Nanobody variants against a gamma-glutamylcyclotransferase family protein

The target is a gamma-glutamylcyclotransferase family protein from Bacillaceae. The site spans helices and neighbouring loops, and mixes charged with hydrophobic side chains.

Target sequence: MFRNLLRGGDIKVRLVFCYGTLRHGESNHSVIKGAILRETTSWTKGTLYDTRNGYPALIESDEGKVYGEVYEVNEQHLERIDILEGFQEGRNHNLYDRIVRTIESKNGNYEAITYVMREPEDHFIEIEGGDWGLYRNKLS

Starting nanobody (VHH) sequence: QVQLQESGGGLVQPGGSLRLSCAASGDISSLLVNGWYRQSPGKQRELVATIFDDDITVHVYSVKGRFTISRENAKNAWYLQMNSLKPEDTGVYYCHAKYRGEPDSWGQGTQVTVSS

Predicted complex (target, then binder):
Amino acid sequence: MFRNLLRGGDIKVRLVFCYGTLRHGESNHSVIKGAILRETTSWTKGTLYDTRNGYPALIESDEGKVYGEVYEVNEQHLERIDILEGFQEGRNHNLYDRIVRTIESKNGNYEAITYVMREPEDHFIEIEGGDWGLYRNKLS
Amino acid sequence: QVQLQESGGGLVQPGGSLRLSCAASGDISSLLVNGWYRQSPGKQRELVATIFDDDITVHVYSVKGRFTISRENAKNAWYLQMNSLKPEDTGVYYCHAKYRGEPDSWGQGTQVTVSS
């Protein structure tokens, strides 16, 4: 359940935790062009996997740590992210689920939309350290 | 409801090129997104490339650098240029359109076969 901040004319503000290809400098960052960066370094619990399809997946877990960024986004951004993450109406199962969770940072905590996968597939590779950017740099 | 029709599929050797076209029966200038999906034998339909209403494009990793999506609003059409084709690109390719607040629209599919 989202907690939306209302300010003047009832403007709706949404936060998204970006841990993969949407991060600054990553291949799909343009999908959130114009979004406001709220936190450059943040993290949440979970296990990060390389799907071996050019993008990572966050699997919910009480252990582990996944690093990312927090962005303030509008409704157009969310519609595009849903398309990118394979979150669609009518699929028998979505590739990713869209949830809200606590994202931690040295500057405080955020409640942010996070795209998670229910379970890894057999060919996924666990990313030790939980940081897509560092992992991807070692591969290139 | 907008009708979509693909064309341009066929049989091609590895390393070859094809250009897919999607023709829409109505105006596409109000579309949120135009896309191409494919379905390989035994697999679910997957995104290949999409172009948003401000011309930002997304291509999946396996086709990046080889495939290019483009759109011509004046012709109510969008395209997928497929270069350096590989056997793993074999499948049925579907064009896809999404209007804000409406169900997705899909074409009937065009077969692409990459084989010696």

All structures and binding changes here come from computational prediction, not measurement. Numbering runs sequentially along each chain, without an antibody scheme. Each variant is built on the baseline, the best design so far, and compared with it.

The first replacement is D104Q in CDR3, where Asp104 has no consistent target contact. Following D104Q, the predicted complex is about equally stable. Gln104 hydrogen-bonds to target Gln88, but with no clear net benefit, so the baseline stays.

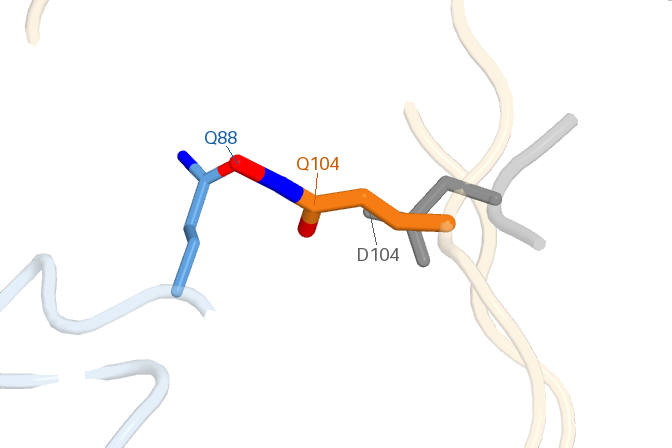
D104Q beside target Gln88, with the old side chain gray, the new one orange and the target blue. Dashes in these pictures mark polar contacts in a single prediction; the discussion ignores those that don't recur across predictions.

D54N and I56F come together in CDR2, where Asp54 forms a salt bridge with target Arg80 and Ile56 rests against target Ser30. This binder is a weaker predicted hit than the baseline. The pose shifts, with Phe56 against target Asn28, Ser30 and Val31. Asn54 hydrogen-bonds to the Ser30 backbone and still touches Arg80. Losing the charge pair may be the cost, though the replacements are not separated.

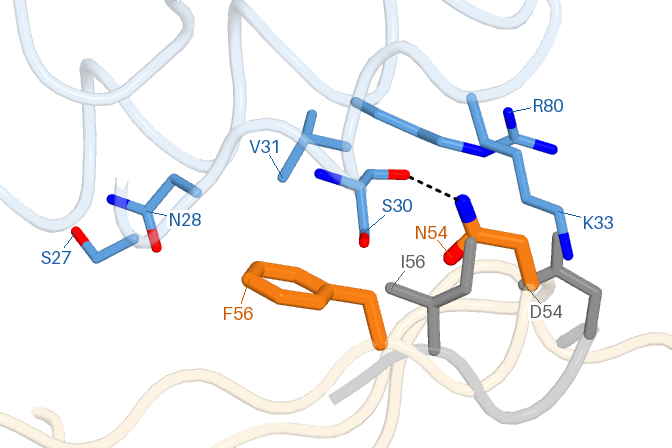
D54N and I56F with target Asn28, Ser30, Val31 and Arg80.

I56E puts an acid in place of the isoleucine touching target Ser30. In this variant, modelled binding is weaker. Glu56 hydrogen-bonds to Ser30 and forms a salt bridge with target Lys33, but these may not repay the cost of stripping water from a carboxylate.

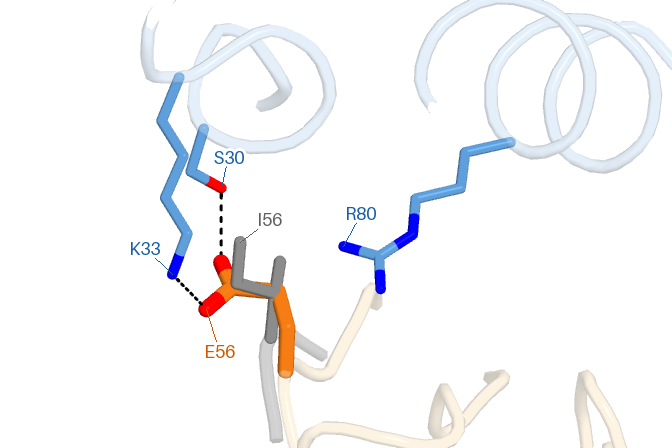
I56E with target Ser30, Lys33 and Arg80.

D54Y exchanges the aspartate paired with target Arg80 for a bulky, neutral ring. The predicted complex is far less stable. No reliable pose emerges, so loss of the salt bridge is only a plausible cause.

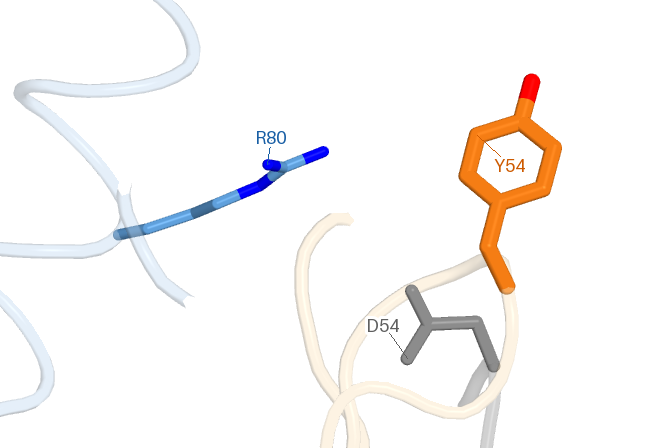
D54Y with target Arg80.

V58I enlarges a CDR2 valine that grazes target Asn28, Val31 and Leu84. The binder is a comparable predicted hit, and the baseline stays. Ile58 sits more snugly against Val31 and Leu84, suggesting room for an extra carbon but little reward.

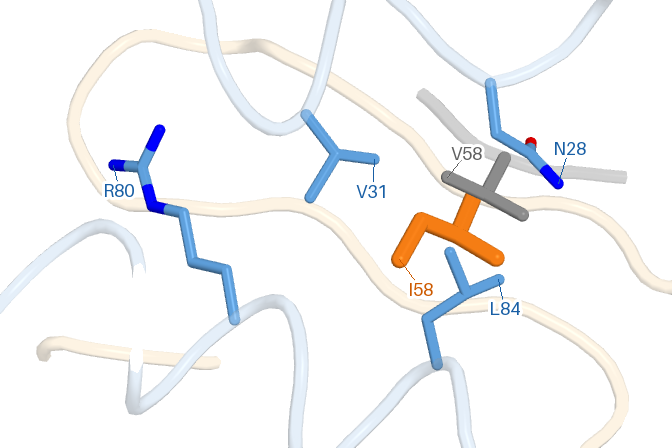
V58I with target Asn28, Val31 and Leu84.

F52L and T57I alter CDR2, where Phe52 lies against target Arg80 and Thr57 has no lasting contact. Computed binding is far weaker, and the pose is uncertain. Losing an aromatic ring beside arginine may matter, but T57I could also contribute.

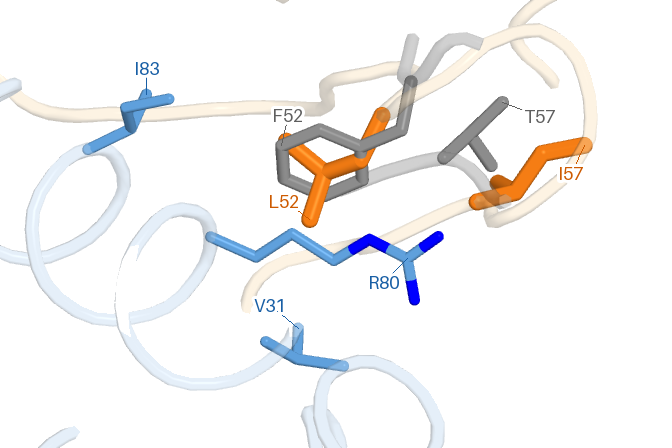
F52L and T57I with target Val31, Arg80 and Ile83.

F52I alone swaps the ring on target Arg80 for a branched aliphatic chain. Following this replacement, the modelled complex is less stable. Ile52 touches target Arg80 and Ile83, but the binder moves: its Asp54 loses the salt bridge and its Asp53 approaches the like-charged target Glu79. The ring may help hold these acids in register.

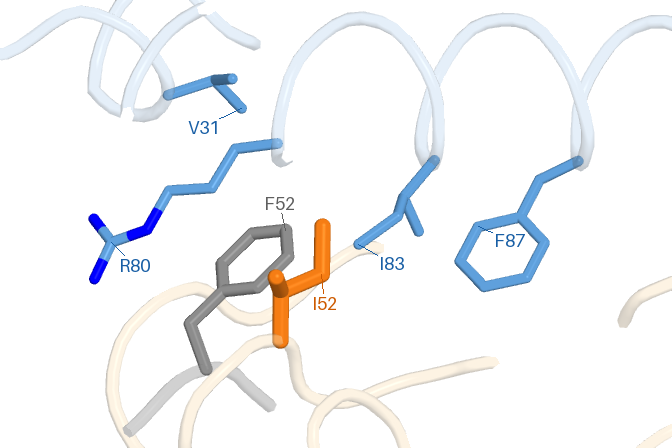
F52I with target Val31, Arg80, Ile83 and Phe87.

V33A trims a CDR1 valine that presses on target Ile83. This binder is a stronger predicted hit and becomes the baseline. Ala33 only brushes Ile83, so the smaller side chain perhaps relieves crowding and lets its neighbours settle.

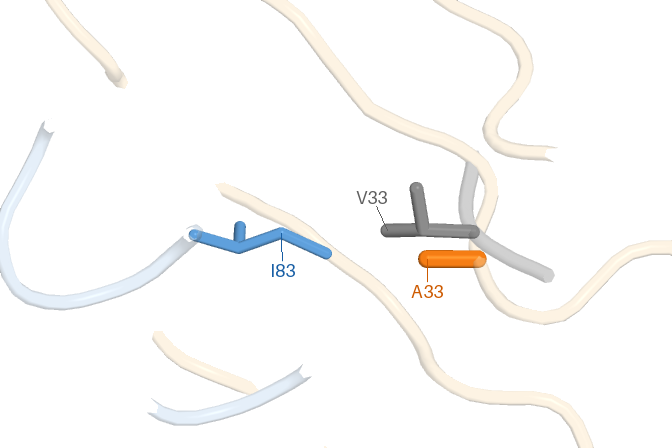
V33A with target Ile83.

D53Y and I56V change CDR2, where Asp53 pairs with target Arg80 and Ile56 now touches target Ser30 and Lys33. Predicted binding is weaker than in the baseline. In a shifted pose, Tyr53 hydrogen-bonds to target Glu79, Val56 meets Arg80, and the binder's framework Tyr61 leaves target Asn53 and Gly54. The missing salt bridge may contribute, though neither replacement is isolated.

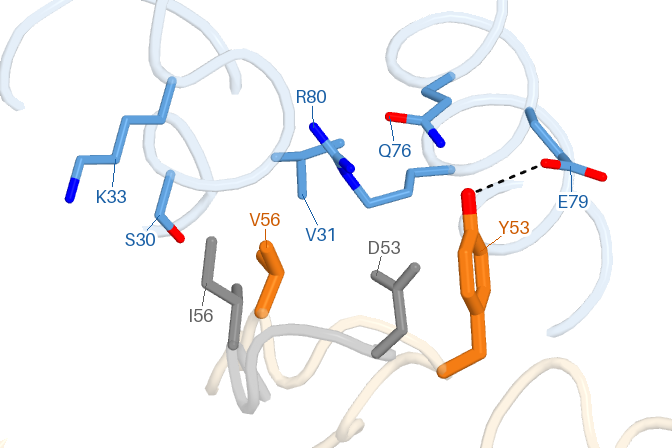
D53Y and I56V with target Ser30, Lys33, Glu79 and Arg80.

D54Y is combined with K98W in CDR3. Asp54 pairs with target Arg80, while Lys98 lies along target Ile83. The computed complex is less stable. The pose changes, and Trp98 reaches target Ile83, Phe87, Gln88 and Arg91, while Tyr54 only skims target Gln76 and Arg80. The broad tryptophan contact may be too little to offset the lost charge pair.

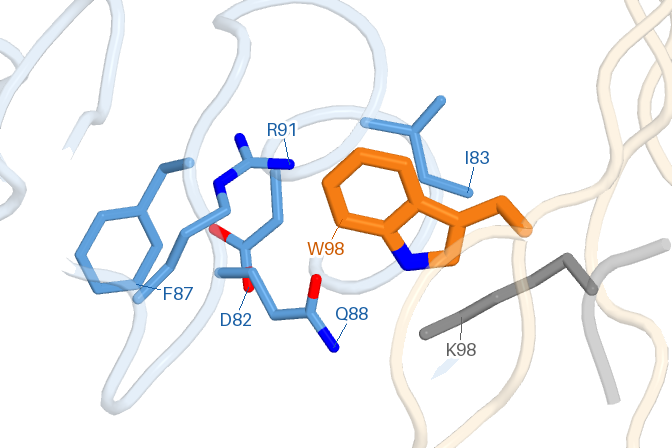
K98W with target Ile83, Phe87, Gln88 and Arg91.

E102G removes a CDR3 glutamate with no regular partner on the target. The binder is a stronger predicted hit, so E102G joins V33A in the baseline. Gly102 also lacks a partner, but the backbone of neighbouring Gly101 now hydrogen-bonds to target Glu79. Added flexibility or reduced negative charge may let the loop approach that acid.

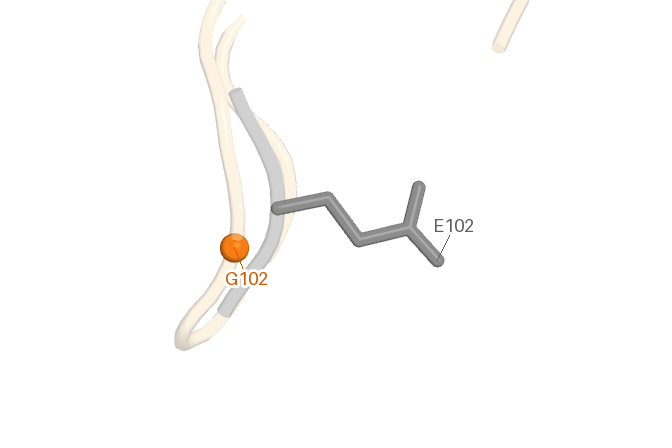
E102G, with no target residue close enough to draw.

R100L and D104Q are paired in CDR3. Arg100, originally salt-bridged to target Glu79, now only grazes it and target Gln76, while Asp104 lightly touches target Gln88. Modelled binding is stronger, and both replacements enter the baseline. Leu100 rests on Gln76 and Gln104 remains marginal. Elsewhere, binder Lys98 gains a salt bridge to Glu79 and binder Phe52 reaches target Val31. These indirect gains may explain the result.

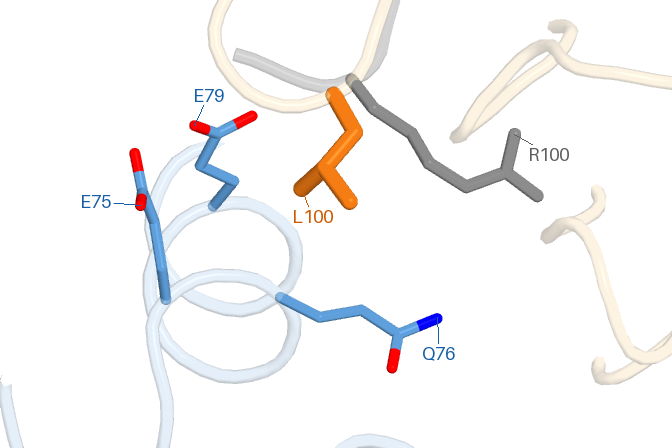
R100L with target Glu75, Gln76 and Glu79.

L100R restores arginine where leucine touches target Gln76, keeping binder Gln104. Following L100R, the predicted complex is about as stable, and the baseline keeps leucine. Arg100 also rests on Gln76, although binder Leu32 and Asp53 lose their contacts with it. Leucine thus seems dispensable, yet D104Q alone changes little in the starting design, so the pair's benefit may depend on context.

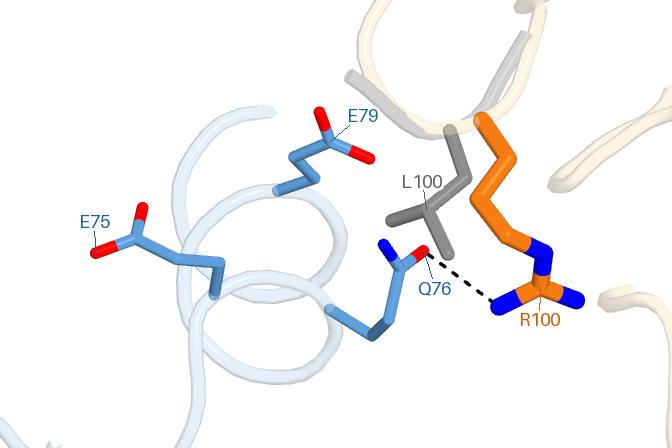
L100R with target Glu75, Gln76 and Glu79.

F52Q puts a polar amide in place of the ring contacting target Val31 and Arg80. This binder is a far weaker predicted hit. Gln52 keeps Arg80 but loses Val31, suggesting that the position needs a broad hydrophobic face.

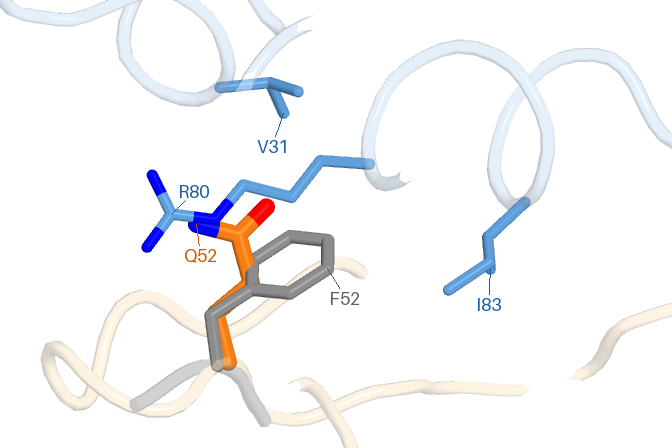
F52Q with target Val31, Arg80 and Ile83.

Y99R adds positive charge in CDR3, where Tyr99 scarcely reaches target Glu79. Computed binding is about as strong as in the baseline, which stays. Arg99 is just as peripheral and forms no salt bridge, probably explaining the lack of effect.

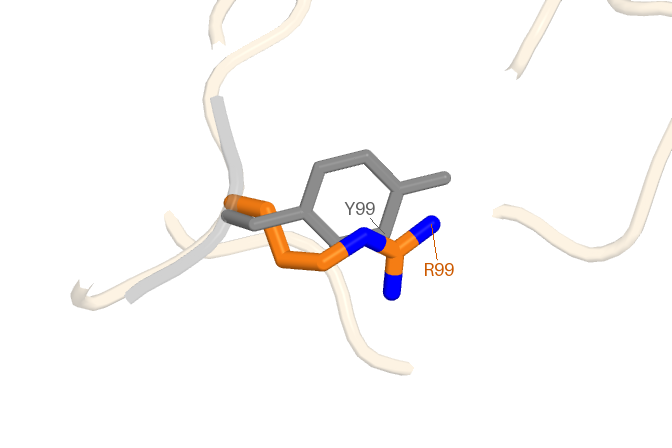
Y99R, with no target residue near enough to draw.

G101L adds a side chain to the CDR3 glycine whose backbone bonds to target Glu79. The modelled complex is about equally stable, and glycine stays. Leu101 preserves the hydrogen bond and touches target Glu75, so the backbone seems to matter more here than the side chain.

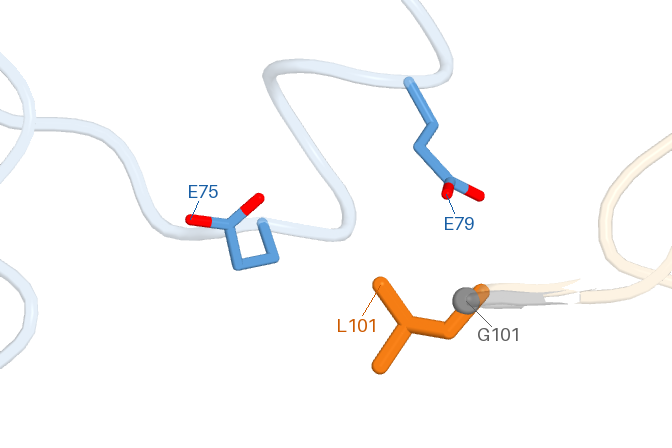
G101L with target Glu75 and Glu79.

F52R introduces arginine where the ring meets target Val31 and Arg80. The binder is a far weaker predicted hit. It has no dependable pose, but lost hydrophobic contact and repulsion from Arg80 are reasonable suspects.

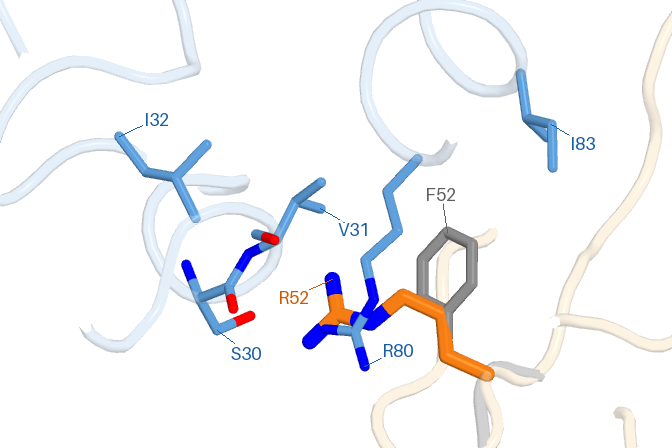
F52R laid onto the earlier design's pose, with target Val31, Arg80 and Ile83.

The best design carries V33A, R100L, E102G and D104Q. It is predicted to bind far better than the start, with a confidently modelled interface.

Final sequence: QVQLQESGGGLVQPGGSLRLSCAASGDISSLLANGWYRQSPGKQRELVATIFDDDITVHVYSVKGRFTISRENAKNAWYLQMNSLKPEDTGVYYCHAKYLGGPQSWGQGTQVTVSS

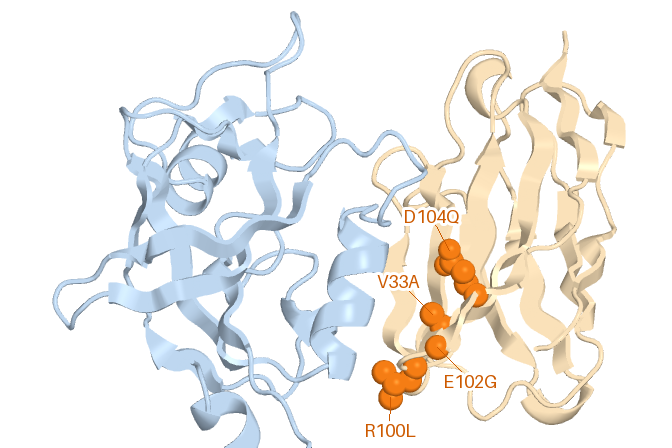
The whole final complex, with the target pale blue, the binder pale orange and side chains that differ from the start as orange spheres.

The predictions favor a binder organised around target Arg80, with aromatic Phe52 against it and target Val31, and acidic Asp53 and Asp54 supplying salt bridges. Around this core, binder Leu32 meets target Gln76 and Glu79, binder Ile56 meets target Ser30, and binder Tyr61 covers target Asn53 and Gly54. They also favor a small alanine at binder position 33 and a glycine at 102, in a CDR3 that engages target Glu79 through Lys98 and the backbone at 101. Binder positions 58, 99, 100 and 101 tolerate the alternatives tried. The changes to avoid are aliphatic, polar or basic replacements for Phe52, loss of the acid at 53 or 54, and an acid at 56, even when they bring new contacts.